Point mutations in a minibinder against an AraC-type domain protein

The target is an AraC-type arabinose-binding/dimerisation domain-containing protein.

Target sequence: MFISPSLPRPKTTTKPGQQRSRLPLIEHPFGYVYRSIWHNHFWEMLSIIWGDRQTSKPHCHQISFNLTRVQSGRILERKYRISGGQLVVASEQVLTAGQWTWTLPFQVHELIGLSDRSQTLHFYFPSRKSTVHHP

Starting binder sequence: QKEEDFFRRALKKLKRLALQSSSNSASDERRIVLEFLRPAYEFAKLFADEEDRDRVIKFFREALEDIMRNQ

Predicted structure:
């Protein structure tokens, strides 16, 4: 199981009646850029921008459920199983705008950008643990 | 208290889902996802920040409709 290094999570706090500031775009060490749309104790949502061939690498979200929508561009998703102590690709699909995918707890997957610019929205429930940093 | 009870029930479903995930058929996986998404959606509707509530509701509604349609 591959686990990425920890990334900072920006805090979002606004006073009632004021428009919230947009959280910053952050470049992940693997090249893709992400922004937290919201994050609280129970769930979180991210927007991610992928360049061509940028990858999340194979990972899982531990106990968290992930639901993902492709907003634009093309994304390759691989799902893996463990066979003989090794990760093996169990399935692949290409997703385009408006299409959805999900990842069950402990299910290993990988997302790879196939366009010059692809965007995805990710929802996690419960919020990912601080040691989980892959979409 | 009501919020915490919803959250604890959703976590119980996540645990059950994790115990089953390696042996499930595609139709079983879809059913488990729907069984999990509905309580998470109801939880999100009750406890989303007012600024984000409409976005969260829209996101979940569209996902549920699409998943139910794709059999």
């Amino acid at each position: 199981m591959f686990i990425s290094p920890s990334l900072p999570r920006p805090k979002t706090t606004t006073k009632p009646g004021q428009q919230r500031s947009r959280l910053p775009l952050i470049e992940h060490p693997f090249g893709y850029v992400y922004r937290s749309i919201w994050h609280n104790h129970f769930w979180e949502m991210l927007s991610i921008i992928w360049g061509d061939r940028q990858t999340s690498k194979p990972h899982c979200h531990q106990i968290s459920f992930n639901l993902t929508r492709v907003q634009s561009g093309r994304i390759l998703e691989r799902k893996y199983r463990i066979s003989g102590g090794q990760l093996v690709v169990a399935s692949e699909q290409v997703l385009t705008a408006g299409q959805w995918t999900w990842t069950l707890p402990f299910q290993v997957h990988e997302l790879i950008g196939l366009s010059d610019r692809s965007q995805t929205l990710h929802f996690y429930f419960p919020s990912r643990k601080s040691t989980v940093h892959h979409p | 208290q009501k919020e915490e009870d919803f959250f604890r029930r959703a976590l119980k479903k996540l645990k059950r889902l994790a115990l089953q995930s390696s042996s499930n058929s595609a139709s079983d996986e879809r059913r488990i996802v729907l069984e999990f998404l509905r309580p998470a959606y109801e939880f999100a509707k009750l406890f989303a920040d007012e600024e984000d509530r409409d976005r969260v509701i829209k996101f979940f509604r569209e996902a549920l409709e699409d998943i139910m349609r794709n059999q």

All structures and binding outcomes described here are computed predictions, and none comes from an experiment.

Assuming the binder acquires p.Leu37Phe, the complex is predicted to be far less stable than that of the starting design, which serves as the initial reference. Leu37, in binder helix 2, packs against target Phe65 and Leu67, whereas the mutant cannot be placed reliably on the target. Both side chains are hydrophobic, so the likely problem is the size and rigidity of the ring.

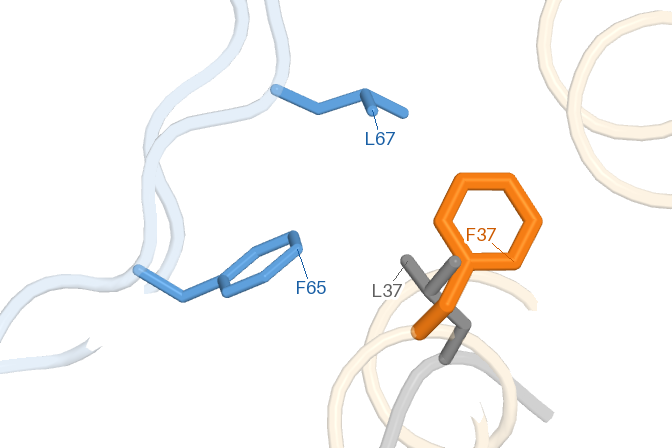
The p.Leu37Phe mutant is overlaid on the reference pose, with the old side chain in gray, the new one in orange, and target Phe65 and Leu67 in blue. Each close-up shows one of several predicted models, with close polar atoms joined by dashes; the text follows the consensus of the predictions, so the two can differ.

If p.Val33Trp is introduced, the reference is expected to remain by far the better binder. Val33, also in helix 2, rests against target Phe65 and Trp102. With tryptophan there, no dependable binding mode emerges, which suggests that these target rings leave room for a compact side chain but not for an indole.

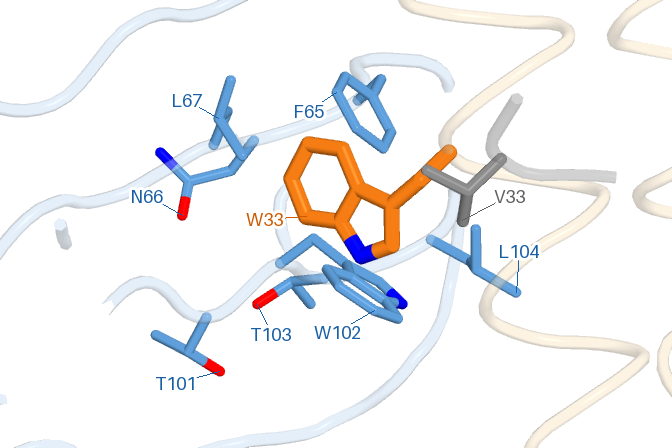
The p.Val33Trp mutant is laid onto the reference pose near target Phe65, Leu67, Trp102 and Leu104.

For p.Asp52Ser, the computed verdict is strong destabilization of binding. Asp52, in binder helix 3, forms a salt bridge with target Arg20 and lies against target Trp38. The mutant's position on the target is uncertain. Serine is shorter and uncharged, so loss of the ion pair is a plausible cause.

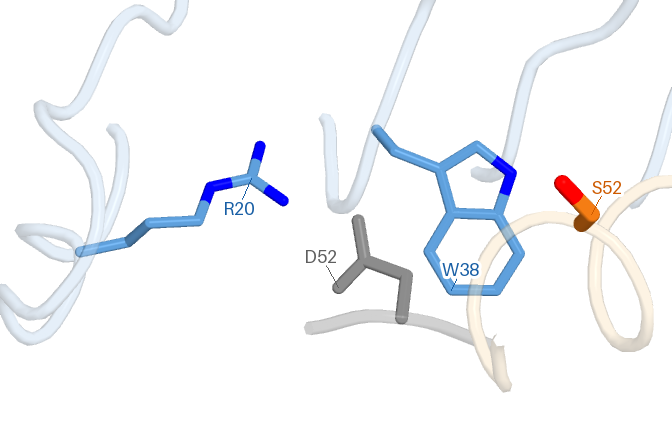
Target Arg20 and Trp38 are shown with p.Asp52Ser superimposed on the reference pose.

With p.Asn70Arg, the modelled complex seems more tightly bound, and this mutant becomes the reference. Asn70, near the end of helix 3, has no lasting contact with the target, while the longer arginine donates a hydrogen bond to the backbone of target Trp100. That bond probably contributes, although other contacts also change. Binder Leu14 gains target Phe125, binder Glu29 switches its hydrogen bond from target Gln107 to Trp102, and binder Glu51 loses its packing and salt bridge with target Arg20.

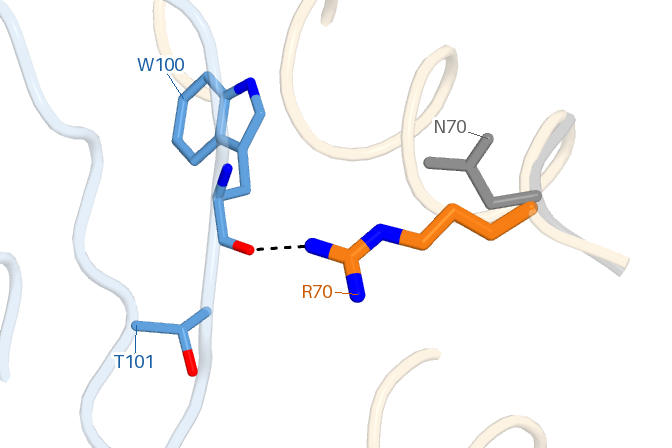
The p.Asn70Arg site is shown beside target Trp100 and Thr101.

Against the target, p.Phe60Tyr makes for a much worse predicted binder than the new reference. Phe60, in helix 3, contacts target Phe123, and the tyrosine mutant has no well-defined placement. The only addition is a hydroxyl, which may be crowded or lack a hydrogen-bonding partner in these nonpolar surroundings.

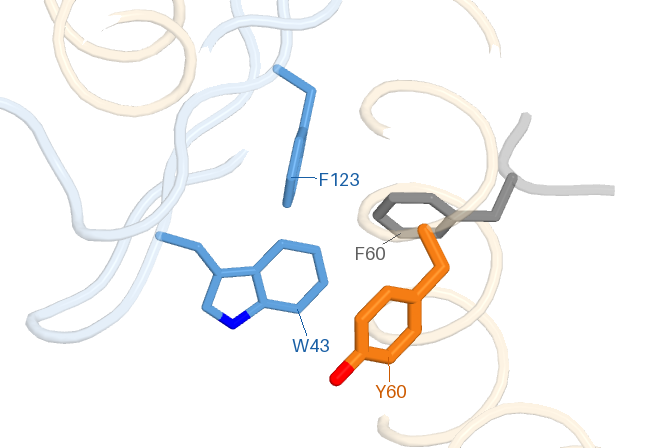
The p.Phe60Tyr mutant is overlaid on the reference pose beside target Trp43 and Phe123.

Mutant p.Arg70Glu is classed as sharply lowering predicted affinity. Binder Arg70 hydrogen-bonds to the backbone of target Trp100, but the mutant yields no trustworthy complex. Glutamate cannot act as the donor in that bond. Because the starting design docks without the bond, the negative charge may carry a penalty of its own.

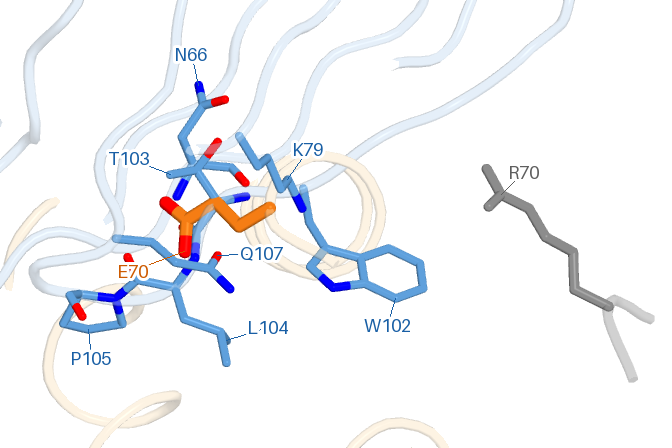
The p.Arg70Glu mutant is laid onto the reference pose, with target residues including Lys79, Trp102 and Leu104.

Should the binder acquire p.Ala63Gly, the complex is expected to be less stable. Ala63, in helix 3, sits against target Leu67 and Trp100, which glycine only grazes. New contacts, from binder Asp52 to target Trp38 and from binder Glu62 to target Trp100, do not compensate. Removing the methyl group probably costs both packing and helix stability.

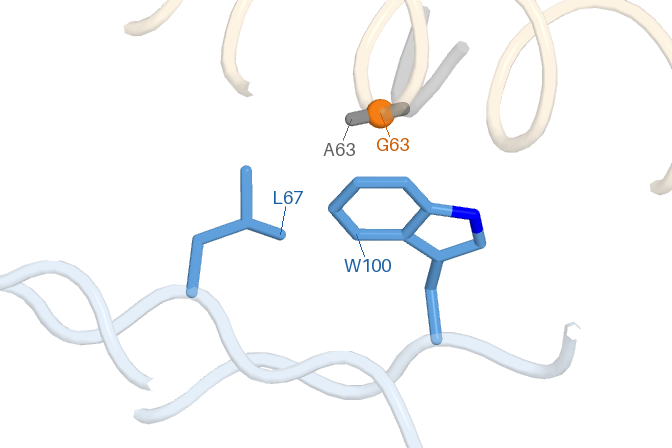
The p.Ala63Gly site is shown with target Leu67 and Trp100.

If p.Phe59Pro is made, the reference is predicted to bind far better than the mutant. Phe59 extends from helix 3 into a hydrophobic patch formed by target Met45, Leu67, Trp100, Leu121 and Phe123. Proline removes the ring and lacks the backbone amide hydrogen that a helix needs, and either effect could explain why the mutant finds no convincing fit.

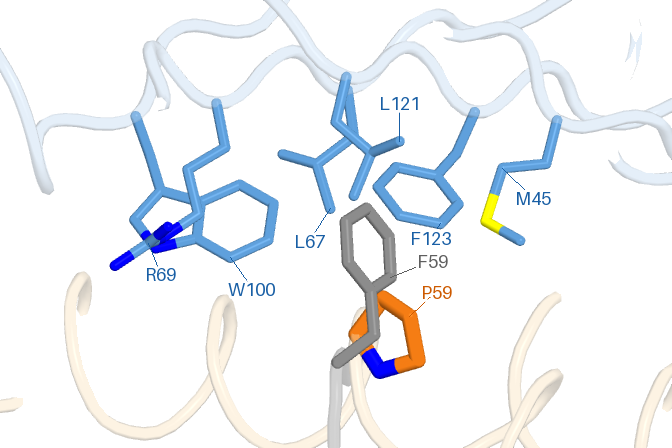
The p.Phe59Pro site is shown among target Met45, Leu67, Arg69, Trp100, Leu121 and Phe123.

The prediction for p.Leu37Asn is a large destabilization of binding. In the current reference, binder Leu37 contacts target Phe65, and with asparagine the binding geometry is unresolved. A polar amide is presumably a poor partner for that ring. Together with the phenylalanine mutant, this suggests that the position needs both nonpolar character and a leucine-like shape.

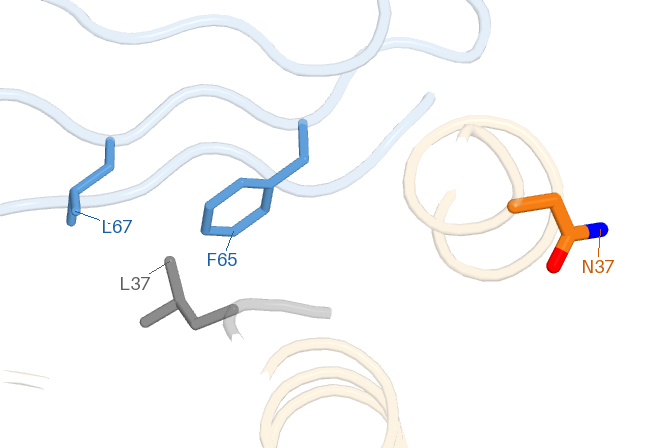
Target Phe65 and Leu67 are shown with p.Leu37Asn superimposed on the reference pose.

With p.Phe60Ser, the computed complex seems far more loosely bound. Binder Phe60 meets target Phe123, whereas the mutant cannot be positioned with confidence. A small polar side chain probably leaves empty the space that the ring fills.

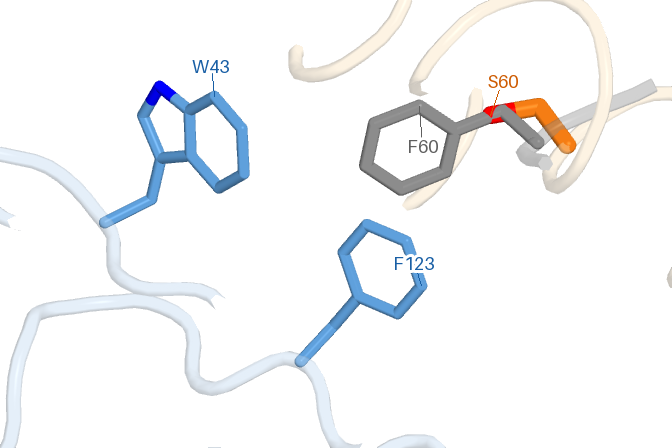
The p.Phe60Ser site is shown with target Trp43 and Phe123.

Against this target, p.Phe60Trp is expected to make a far worse binder. Tryptophan keeps an aromatic group at the position facing target Phe123, yet again no reliable arrangement results. As tyrosine, serine and tryptophan all fare badly, binder position 60 appears to need a wholly nonpolar side chain close to phenylalanine in size.

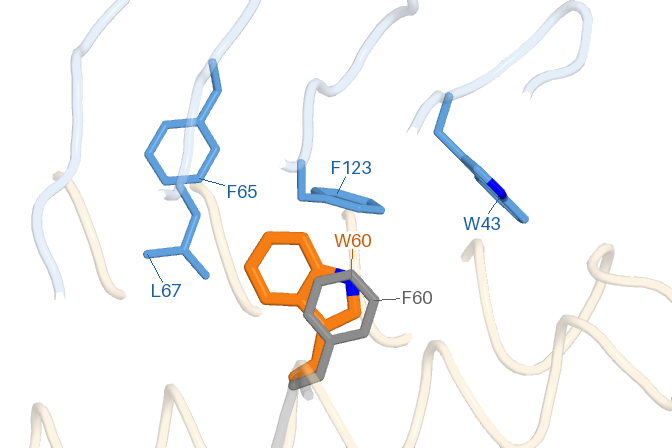
The p.Phe60Trp site is shown with target Trp43, Phe65, Leu67 and Phe123.

Mutant p.Phe43Asn is predicted to be strongly affinity-lowering. Phe43, in binder helix 2, lies against Phe42 and Trp43 in a target loop, and the mutant's placement is uncertain. A small amide is unlikely to replace the broad nonpolar surface that a ring brings to this aromatic cluster.

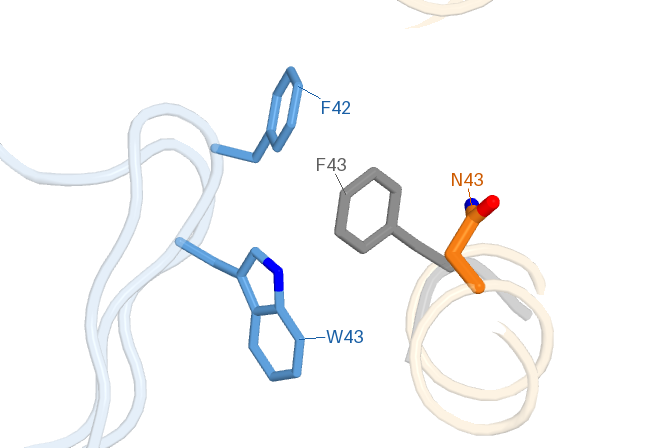
The p.Phe43Asn mutant is overlaid on the reference pose beside target Phe42 and Trp43.

Assuming the binder takes on p.Ala63Val, the modelled complex is less stable. Alanine fits against target Leu67 and Trp100, while the valine mutant gives no dependable structure from which to read contacts. Valine is bulkier and, like glycine, less suited to a helix. The two results suggest that alanine offers a useful balance of size and helical preference.

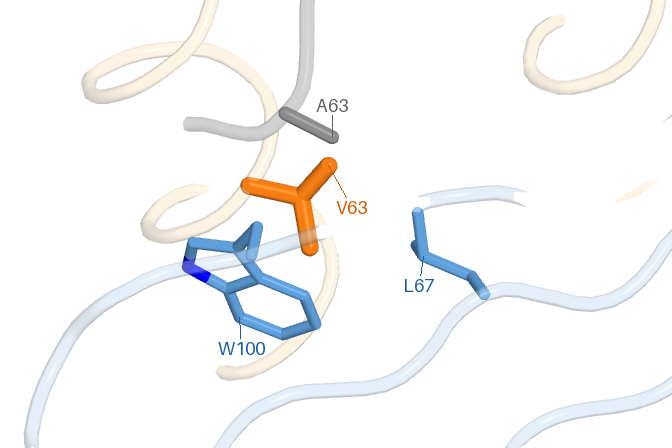
Target Leu67 and Trp100 are shown around p.Ala63Val.

If p.Ala48Ile is introduced, the reference remains the better predicted binder. Ala48, in the binder loop between helices 2 and 3, only brushes target Trp38 and Trp43, and isoleucine packs against both. The added contact does not explain the decline, although strain in the loop is one possibility.

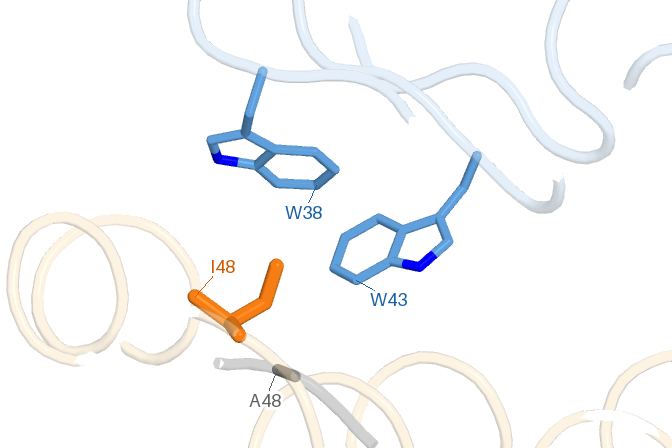
The p.Ala48Ile site is shown with target Trp38 and Trp43.

For p.Ala44Trp, the computed effect on binding is destabilizing. Ala44, in helix 2, touches target Trp43, and tryptophan also reaches target Pro8, Trp38 and Phe123. Elsewhere, binder Glu29 regains its hydrogen bond to target Gln107, binder Glu51 regains its salt bridge with target Arg20, and binder Val33 meets target Leu104. These gains leave the outcome unexplained and show that a more extensive interface need not be a better one.

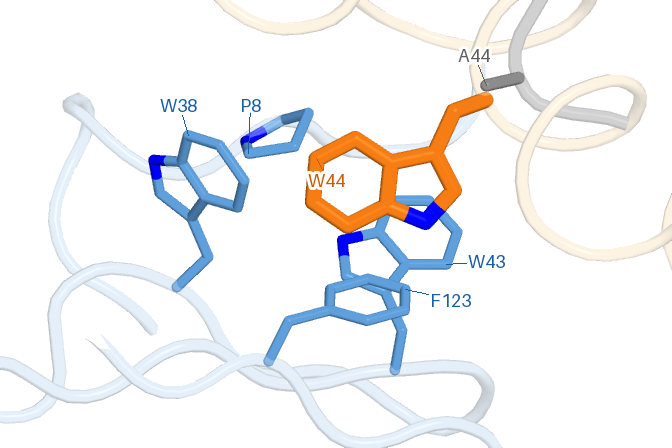
The p.Ala44Trp site is shown among target Pro8, Trp38, Trp43 and Phe123.

With p.Arg55Asp, the modelled complex seems far more tightly bound, and this mutant, which retains Arg70, becomes the reference. Direct contacts at this helix 3 position say little, since arginine only skims target Ile37 and aspartate only skims target Gln71 and Leu121. The binder as a whole shifts, however. Its Leu37 trades target Phe65 for Phe123, its Ala40 gains target Trp43, and its Phe43 gains target Trp38, while its Phe59 and Ala63 leave target Trp100.

The cause may be electrostatic. In the new pose, acidic residues in and just before helix 3 pair with target Arg22, Arg35 and Arg69, so replacing a positive charge with a negative one could ease the approach of the helix to this basic surface.

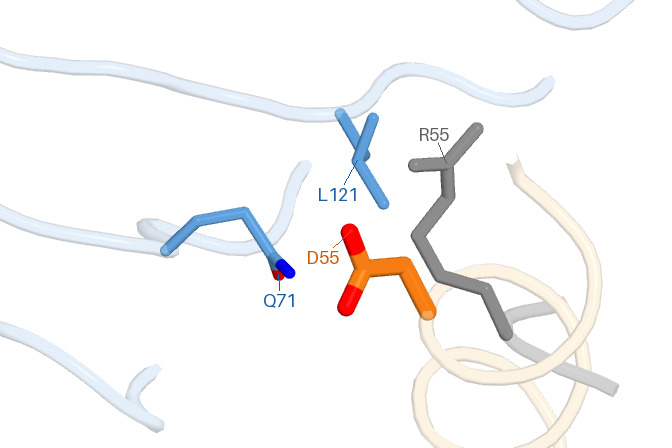
The p.Arg55Asp site is shown near target Gln71 and Leu121, with the previous binder laid onto the new pose.

Against the target, p.Asp52Glu makes for a far worse binder in the prediction. Binder Asp52 now forms salt bridges with target Arg22 and Arg35 and packs against target Ile37. Glutamate loses the bridges and keeps only marginal contact with Ile37. The pose moves, and binder Phe43, Ala44 and Phe59 gain target Phe42, Trp43 and Trp100, respectively. Meanwhile, binder Leu37 and Ala40 lose target Phe123, and binder Glu29 stops packing against target Trp102. Charge alone thus seems insufficient, as an extra methylene probably misplaces the carboxylate.

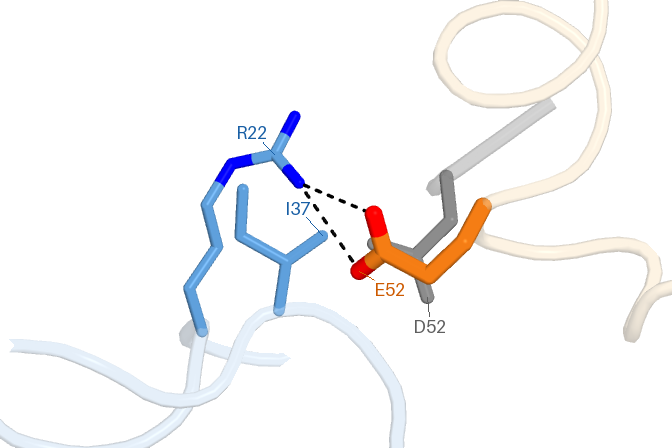
The p.Asp52Glu site is shown with target Arg22 and Ile37, with the reference binder laid onto the mutant pose.

Mutant p.Phe36Met is classed as greatly reducing computed affinity. Phe36, in helix 2, nestles among target Phe65, Phe123 and Phe125. Methionine retains Phe65 and Phe125 but loses Phe123. The salt bridge from binder Glu51 to target Arg22 and the contact of binder Val56 with target Ile37 also disappear. A flexible chain apparently cannot span this patch as a flat ring does.

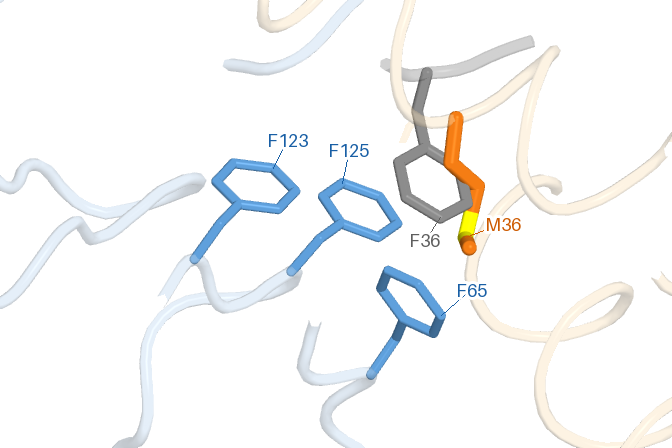
The p.Phe36Met site is shown with target Phe65, Phe123 and Phe125.

Should the binder acquire p.Ile67Val, the complex is predicted to be far less stable. Ile67, in helix 3, contacts target Trp100 and Trp102, whereas valine reaches only Trp102. The binder shifts, bringing its Glu51 against target Arg20 and its Phe59 and Ala63 against target Trp100. Its Leu14, Leu37 and Phe43 lose target Phe65, Phe123 and Trp38, respectively. The extra carbon of isoleucine may therefore help hold the whole binder in register.

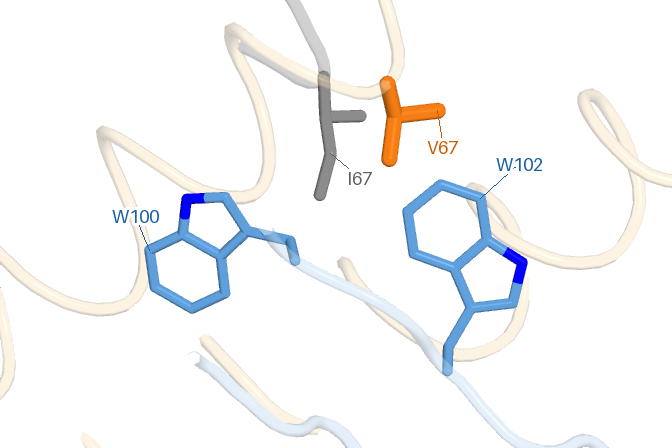
Target Trp100 and Trp102 are shown beside p.Ile67Val.

The best design overall carries p.Arg55Asp + p.Asn70Arg and is predicted to bind far better than the starting design, with a confidently modelled interface.

Final binder sequence: QKEEDFFRRALKKLKRLALQSSSNSASDERRIVLEFLRPAYEFAKLFADEEDRDDVIKFFREALEDIMRRQ

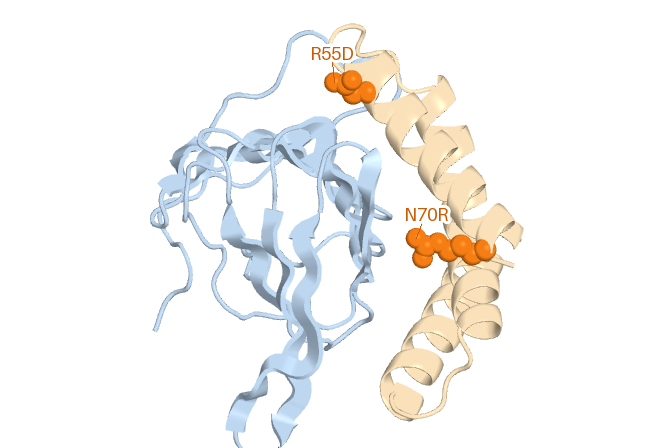
The final complex is shown with the target in pale blue, the binder in pale orange, and the side chains from p.Arg55Asp + p.Asn70Arg as orange spheres.

The predictions favor a binder that covers the target's aromatic-rich strands and nearby loops with closely fitted nonpolar side chains. In helix 2, this means compact Val33 against target Phe65 and Trp102, aromatic Phe36 across target Phe65, Phe123 and Phe125, aliphatic Leu37 against target Leu67 and Phe123, and aromatic Phe43 beside target Trp38 and Trp43. In helix 3, it means Phe59 and Phe60 over target Met45 and Phe123, and Ile67 spanning target Trp100 and Trp102. Helix 1 adds nonpolar contacts, including those of Phe7, Leu11 and Leu14, although no mutant tests them.

Around this core, the predictions favor aspartate at binder position 52 to pair with target Arg22 and Arg35, aspartate over arginine at position 55, and arginine at position 70, which packs against target Trp100 in the final complex. They disfavor polar, shortened or oversized replacements in the core, proline at binder position 59, glycine at 63, and glutamate at 52 or 70. They also favor keeping alanine at binder positions 44, 48 and 63 over the bulkier residues tried, even where the larger side chain touches more of the target.